# Editing a nanobody against an antibiotic biosynthesis monooxygenase

The starting design was a 116-residue nanobody seated against the β-strands of an antibiotic biosynthesis monooxygenase from Euryarchaeota.

Target sequence: MIREGVIFAFGYFTVNAGREEQFLEKWQQFAQWTLNHAKGARWMYIVRDNDDPRLFVAFGPWESQESIAEWRQSSKFRAAFAELSALCDRIEEGTMTEVNHVKR

Starting nanobody: EVQLVESGGGLVQAGGSLGLSCSASGLTVSRYLMGWYRQAPGKQREFVARIFMSGDIEYADTVKGRFTISRDNAKNTVYLQMNSLKPEDTAVYYCSSLSPNVVRYWGQGTLVTVSS

Folding the sequences together gives this model.
Amino acid sequence: MIREGVIFAFGYFTVNAGREEQFLEKWQQFAQWTLNHAKGARWMYIVRDNDDPRLFVAFGPWESQESIAEWRQSSKFRAAFAELSALCDRIEEGTMTEVNHVKR
Amino acid sequence: EVQLVESGGGLVQAGGSLGLSCSASGLTVSRYLMGWYRQAPGKQREFVARIFMSGDIEYADTVKGRFTISRDNAKNTVYLQMNSLKPEDTAVYYCSSLSPNVVRYWGQGTLVTVSS
Repeated sequence: MIREGVIFAFGYFTVNAGREEQFLEKWQQFAQWTLNHAKGARWMYIVRDNDDPRLFVAFGPWESQESIAEWRQSSKFRAAFAELSALCDRIEEGTMTEVNHVKR
Repeated sequence: EVQLVESGGGLVQAGGSLGLSCSASGLTVSRYLMGWYRQAPGKQREFVARIFMSGDIEYADTVKGRFTISRDNAKNTVYLQMNSLKPEDTAVYYCSSLSPNVVRYWGQGTLVTVSS
């Protein structure tokens, strides 16, 4: 049994119609900054829903809940979130703890 | 094992109403993005309505004002109330869940036929 699971940060993004490419450009810039500067970020993916092209889900594991909290309170996060938010109809974000996984 | 089971489909006249249910097992509906999609014969599956973990709701433009999604956490069930139905609403309706780590589940679908 895993005693301490990996912590995932996630976001669901409903992007303004027609602004998907602009959103992805801003998201990529922010994700790269995060991986280069935020302590504890490991990797970040963003995927698009096959059945609603405006819906994107971003997620990735972090070393701790504390490092996610510091990242989300940073001025860079706040500025990037404002830019991303301006391109979206809705954003929902949070964290989850991995309790188990299976690999080949 | 996750299962999503839709019910409530049937034949209804244009202008009528129909309520769909999606009973979930193997997941908790309040912890996932839950939604309804539909597929008419010969067409691509399309988004209809979704309810976020927060309780926030989105609708496709074609159904806004006519359809209402809701969630009953105690029954672990998601509903779609469809009012003012039109023949173009005829489709197989699917319940879906999408986890934050992008695991998607689909129900088997329930057929809604709206006659003119």

Every structure and effect described here came from a computed model of the complex, not from measurement. Numbering is sequential along each chain, with no antibody scheme applied.

The binder's CDR2 lay along target Arg90 and Glu92, making backbone hydrogen bonds to both. CDR3 hydrogen-bonded to target Tyr12 and covered a hydrophobic patch including Phe10, Val47, Val57, Phe59 and Met96. Framework side chains and binder Arg50 and Arg104 met an acidic target loop of Asp49, Asp51 and Asp52. This design was the first baseline.

## CDR2 and the strand carrying target Arg90

Tyr32→Asn, Met53→Leu and Ser54→Arg gave a better predicted binder. Binder position 32 made no steady contact either way. Leu53 still packed on target Phe10 and Tyr12, though no longer on Glu92. Arg54 traded serine's side-chain hydrogen bond to target Glu92 for packing against it and reached the backbone of Glu93. A long cation plausibly suited this acidic stretch, but no edit was isolated. All three entered the baseline.

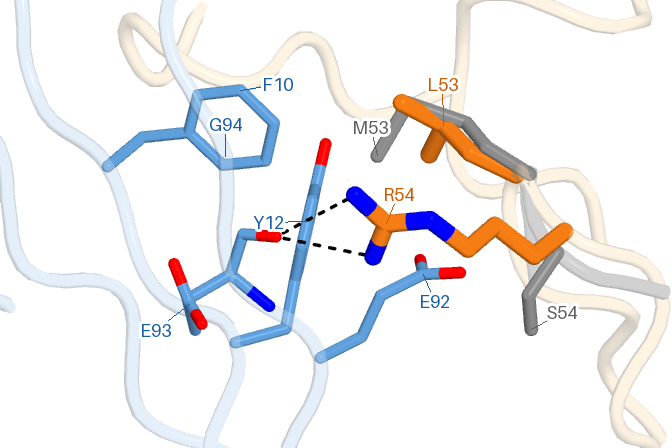
Met53→Leu and Ser54→Arg near target Phe10, Tyr12, Glu92 and Glu93, with old side chains gray, new ones orange and target residues blue. Here and below, any dashes link polar atoms that lie close in one sampled model; only those that persist from model to model count as bonds in the text.

With Asp56→Gly, Glu58→Gln and Asn101→Val, predicted binding was weaker. Removing the binder's two carboxylates removed their salt bridges to target Arg90, although Gln58 still hydrogen-bonded to Thr14. Val101 kept the contact with target Phe59 and added Phe8. The edits were dropped.

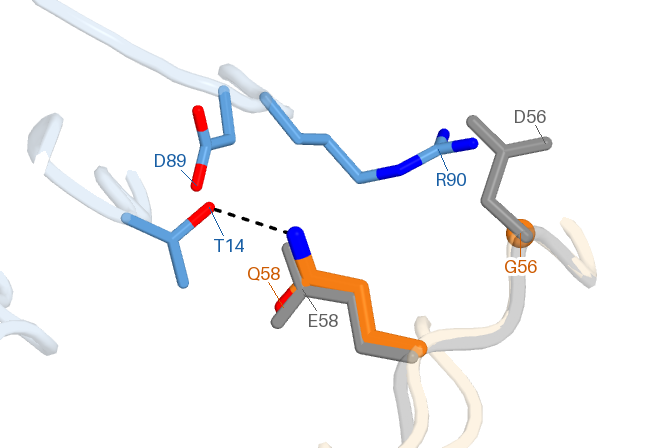
Asp56→Gly and Glu58→Gln beside target Thr14, Asp89 and Arg90.

Arg50→Tyr, Arg54→Tyr and Ser99→Met were predicted to be highly damaging, and the binder could not be placed reliably. The tyrosines removed positive charges facing target Asp52 and Glu92, a possible cause. Methionine also added bulk where Ser99 had made a backbone bond to target Tyr12.

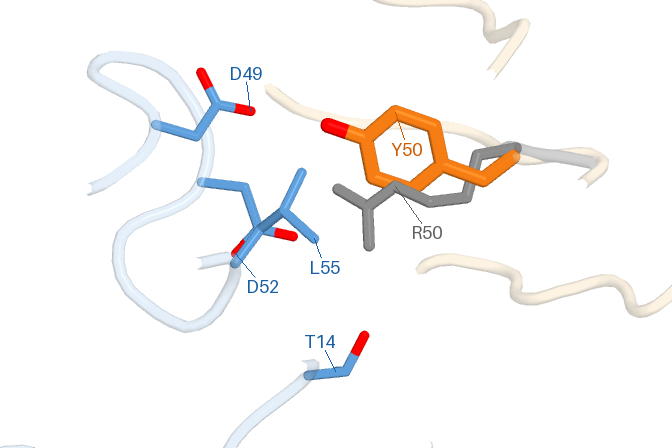
Arg50→Tyr, laid onto the baseline pose, near target Thr14, Asp49, Asp52 and Leu55.

Glu58→Trp, Val102→Thr and Arg104→Lys made a much poorer predicted binder. Thr102 retained valine's contacts but set a hydroxyl against hydrophobic residues, and Lys104 paired with target Asp49 and Asp51. Trp58 lost the polar bonds to target Thr14 and Arg90. Binder Ile57's backbone bond to Arg90 also went, suggesting a disturbed CDR2, as did binder Arg45's salt bridge to Asp51.

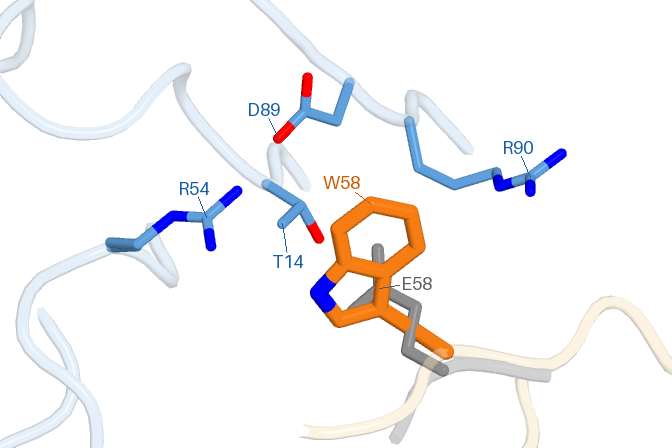
Glu58→Trp among target Thr14, Arg54, Asp89 and Arg90.

Predicted binding was also far weaker with Phe52→Arg, Glu58→Val and Ser99→Thr, which left the pose uncertain. Binder Phe52 had packed across target Tyr12, Arg90 and Glu92. Putting a cation there while removing Glu58's charge may have repelled Arg90.

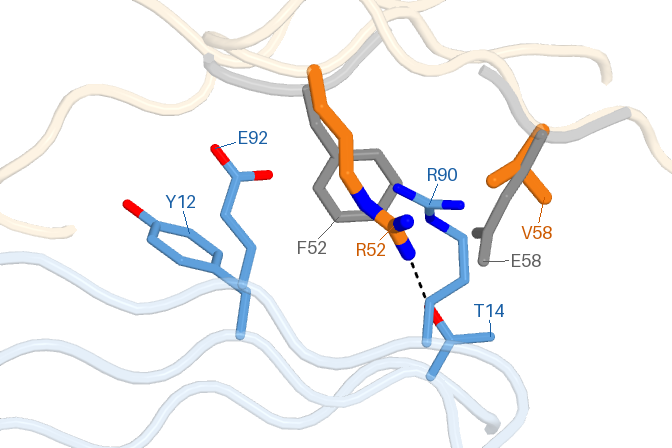
Phe52→Arg and Glu58→Val near target Tyr12, Thr14, Arg90 and Glu92.

The design with just Glu58→Gln and Asn101→Val was predicted to bind more weakly. Val101 touched target Phe59, as asparagine had. Gln58 held target Thr14 but let go of Arg90, as did the backbone of binder Ile57. Keeping Asp56 had not rescued this pair, and the baseline stood.

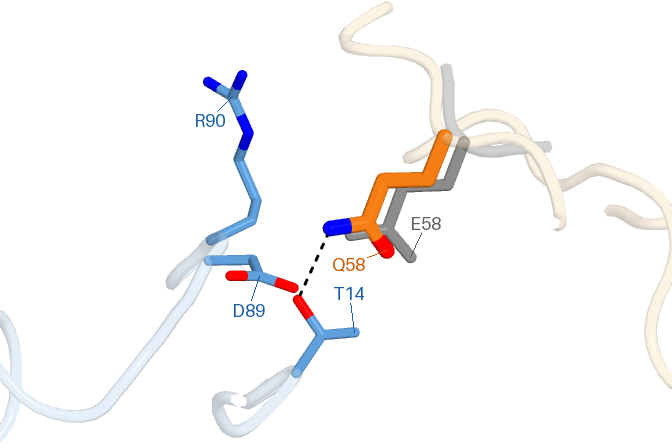
Glu58→Gln beside target Thr14, Asp89 and Arg90.

## CDR3 and the hydrophobic patch

Asn101→Val with Val102→Ala was predicted to be advantageous. Val101 offered target Phe59 a nonpolar partner in place of an amide. Ala102 kept only target Val57, giving up Val47 and Phe59, while binder Leu98 gained Leu55. Several framework contacts with the acidic loop disappeared. The contacts did not readily explain the gain, though a smaller side chain may have let CDR3 settle differently. Both edits joined the baseline.

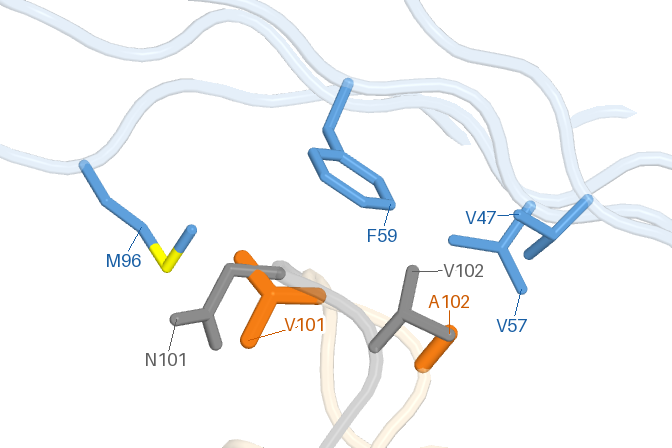
Asn101→Val and Val102→Ala against target Val47, Val57, Phe59 and Met96.

Phe52→Thr, Leu53→Asp and Val101→Thr produced a far poorer predicted binder with no dependable pose. Each edit made a hydrophobic contact residue polar, probably a poor match for target Phe10, Tyr12 and Phe59. Asp53 also brought negative charge near target Glu92.

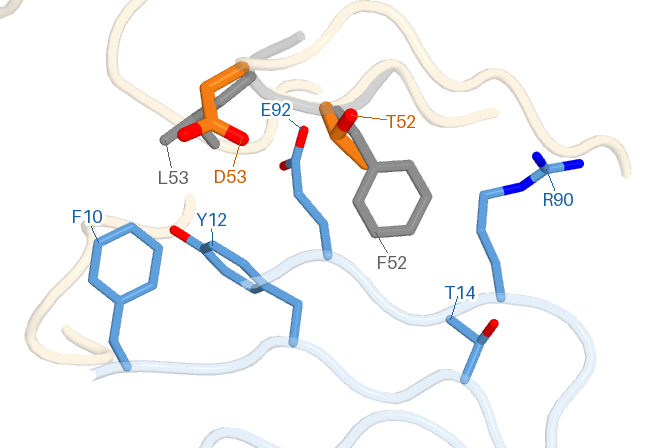
Phe52→Thr and Leu53→Asp, laid onto the baseline pose, near target Phe10, Tyr12, Thr14, Arg90 and Glu92.

Leu53→Trp, Leu98→Tyr and Ser99→Gly were predicted to be severely damaging, and no clear complex emerged. Binder Leu98 had fitted against target Tyr12, Leu55 and Val57. Larger rings may have crowded the interface, and glycine may have loosened the backbone that bonded to Tyr12.

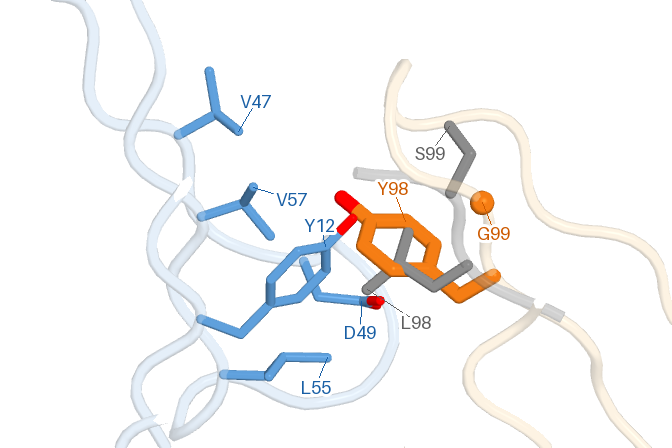
Leu98→Tyr and Ser99→Gly near target Tyr12, Val47, Asp49, Leu55 and Val57.

## The charged and aromatic contacts of CDR2

Arg31→Glu, Asp56→Gly and Glu58→Gln were predicted to be tolerated, with little net change. Binder position 31 had no stable contact before or after. Both salt bridges to target Arg90 vanished, along with Leu53's backbone bond to Glu92, while Gln58 still touched target Thr14 and Arg90. Those salt bridges thus appeared dispensable in this background, unless Glu31 compensated indirectly. The baseline was kept.

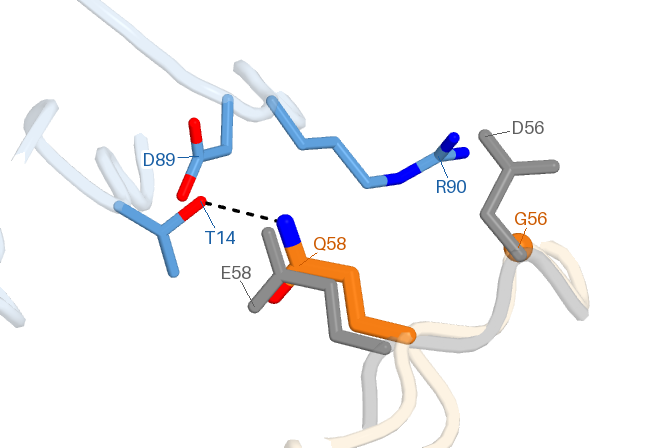
Asp56→Gly and Glu58→Gln near target Thr14, Asp89 and Arg90.

Arg50→Tyr, Leu53→Phe and Ile57→Tyr left predicted binding much weaker. Tyr50 replaced the salt bridge to target Asp52 with a hydrogen bond and packed on Thr14 and Leu55. Phe53 added packing on target Glu92, and Tyr57 kept the backbone bond to Arg90. Binder Glu58 switched from target Arg90 to target Arg54. Lost charge pairing or a shifted fit may have outweighed the added packing.

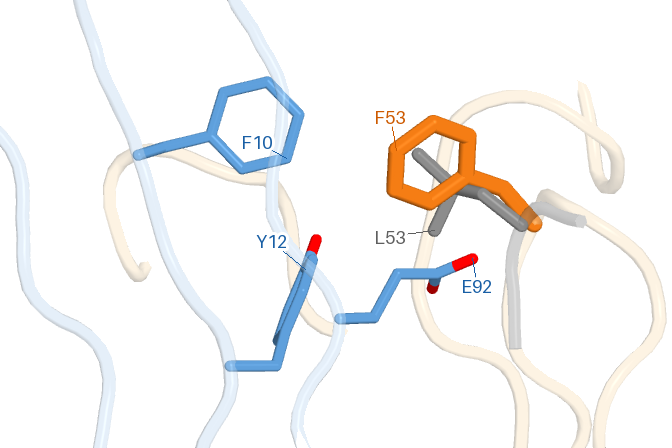
Leu53→Phe against target Phe10, Tyr12 and Glu92.

The design carrying Leu33→Phe, Phe52→His and Arg54→His was predicted to bind far more weakly, and its placement was unresolved. Mostly neutral histidine was unlikely to replace binder Arg54's baseline salt bridge with target Glu92, and was more polar than Phe52. Phe33 added bulk beside target Tyr12 and Leu55.

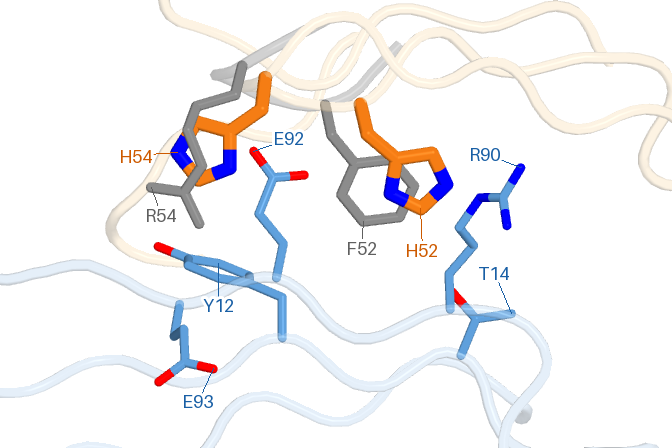
Phe52→His and Arg54→His near target Tyr12, Thr14, Arg90, Glu92 and Glu93.

## Around target Phe10 and Tyr12

Glu58→Pro with Pro100→Glu gave a much poorer predicted binder that lacked a trustworthy pose. Binder Pro100 had rested on target Phe10, Tyr12 and Met96, where burying a carboxylate would probably be costly. Pro58 could not reproduce glutamate's polar bonds and may have distorted its strand.

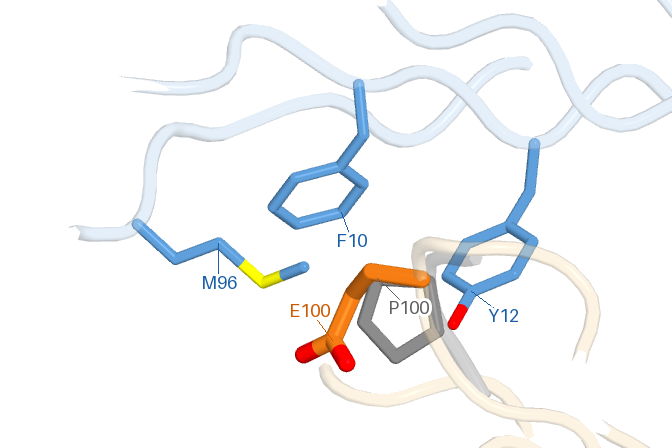
Pro100→Glu near target Phe10, Tyr12 and Met96.

For Asn32→Phe, Leu53→Tyr and Leu98→Asn, predicted binding was again far weaker, with no settled orientation. Binder Asn32 had only grazed target Tyr12. Two new rings near that residue may have crowded it, while Asn98 put an amide where leucine had covered target Leu55 and Val57.

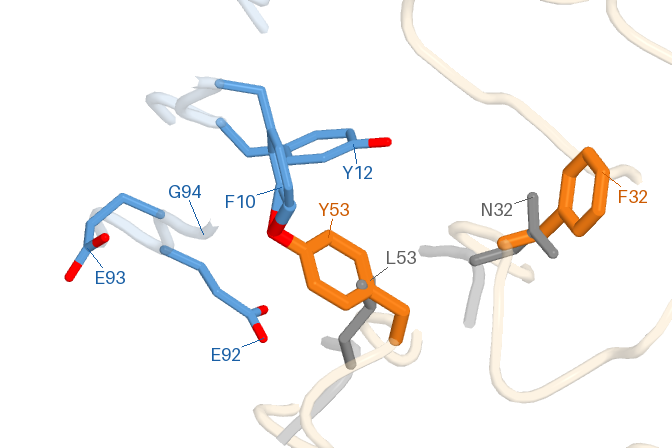
Asn32→Phe and Leu53→Tyr near target Phe10, Tyr12, Glu92 and Glu93.

Leu53→Trp, Leu98→Met and Arg104→Phe were predicted to be very damaging, and the model found no convincing arrangement. Phe104 could not form arginine's salt bridge to target Asp49. The other edits kept hydrophobic character but changed the shapes presented to target Tyr12, so the cause remained open.

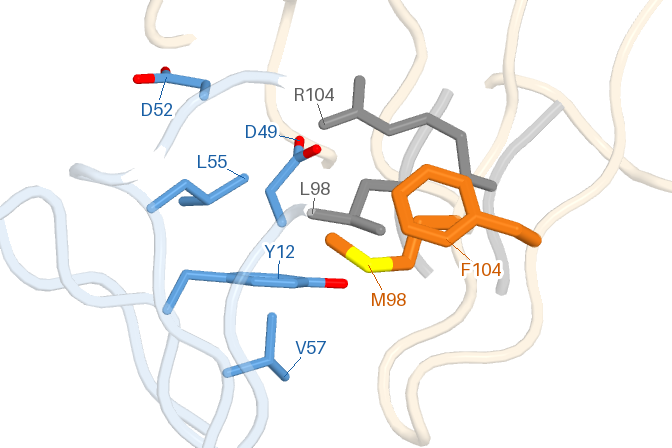
Leu98→Met and Arg104→Phe near target Tyr12, Asp49, Asp52, Leu55 and Val57.

Leu53→Trp, Leu98→Val and Val101→Ile yielded a far poorer predicted binder. Ile101 stayed on target Phe59, but the shorter Val98 lost Val57, and Trp53 left Tyr12 for Glu92 and Met96. Binder Pro100 also lost Tyr12, while binder Glu58 swung from target Arg90 to target Arg54. Hydrophobicity alone seemed insufficient without matching shape.

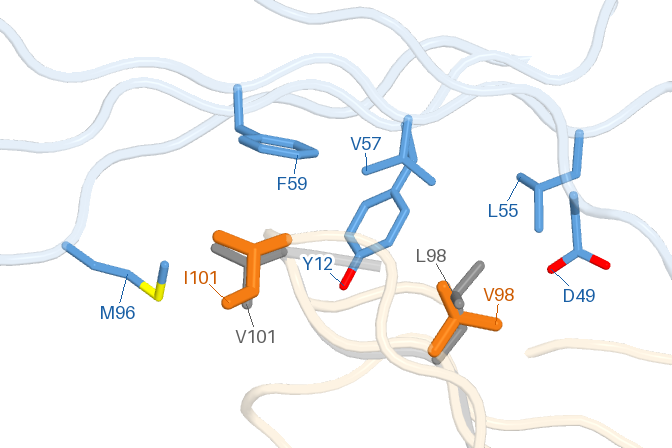
Leu98→Val and Val101→Ile among target Tyr12, Leu55, Val57, Phe59 and Met96.

With Leu33→Gly and Leu53→Met, the design was predicted to bind much more weakly and could not be positioned with confidence. Methionine had fitted at binder position 53 in the starting design, so the likelier cause was Gly33, which removed the side chain packing on target Tyr12 and Leu55.

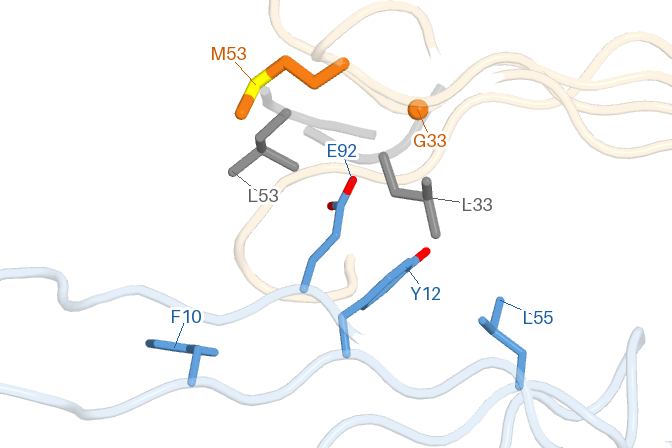
Leu33→Gly and Leu53→Met near target Phe10, Tyr12, Leu55 and Glu92.

## The complex as a whole

The best design carried Tyr32→Asn, Met53→Leu, Ser54→Arg, Asn101→Val and Val102→Ala. It was a far better predicted binder than the starting design, with a confidently modelled interface.

Final nanobody: EVQLVESGGGLVQAGGSLGLSCSASGLTVSRNLMGWYRQAPGKQREFVARIFLRGDIEYADTVKGRFTISRDNAKNTVYLQMNSLKPEDTAVYYCSSLSPVAVRYWGQGTLVTVSS

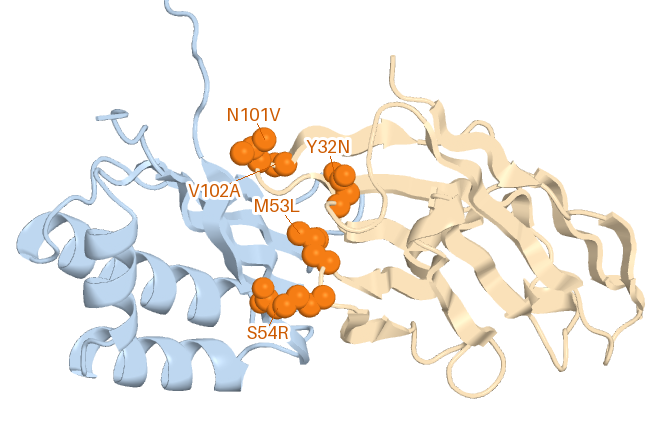
The final complex, with the target pale blue, the binder pale orange and side chains that differ from the start as orange spheres.

Although edits were only tested in groups, the predictions favored a closely fitted nonpolar center around target Tyr12, built from binder Leu33, Phe52, Leu53, Leu98 and Pro100. Beside it, they favored Val101 on target Phe59 paired with a small Ala102. Backbone bonds from binder residues 98 and 99 to Tyr12, and from CDR2 to Arg90 and Glu92, completed the core.

At the rim they favored binder Arg50, Arg54 and Arg104 facing target Asp52, Glu92 and Asp49, respectively. Binder Asp56 and Glu58 suited target Arg90, though their charges could be lost in one background. The predictions argued against aromatic rings at binder positions 50, 53 and 98, polar or charged replacements in the center, and removing the side chain of Leu33.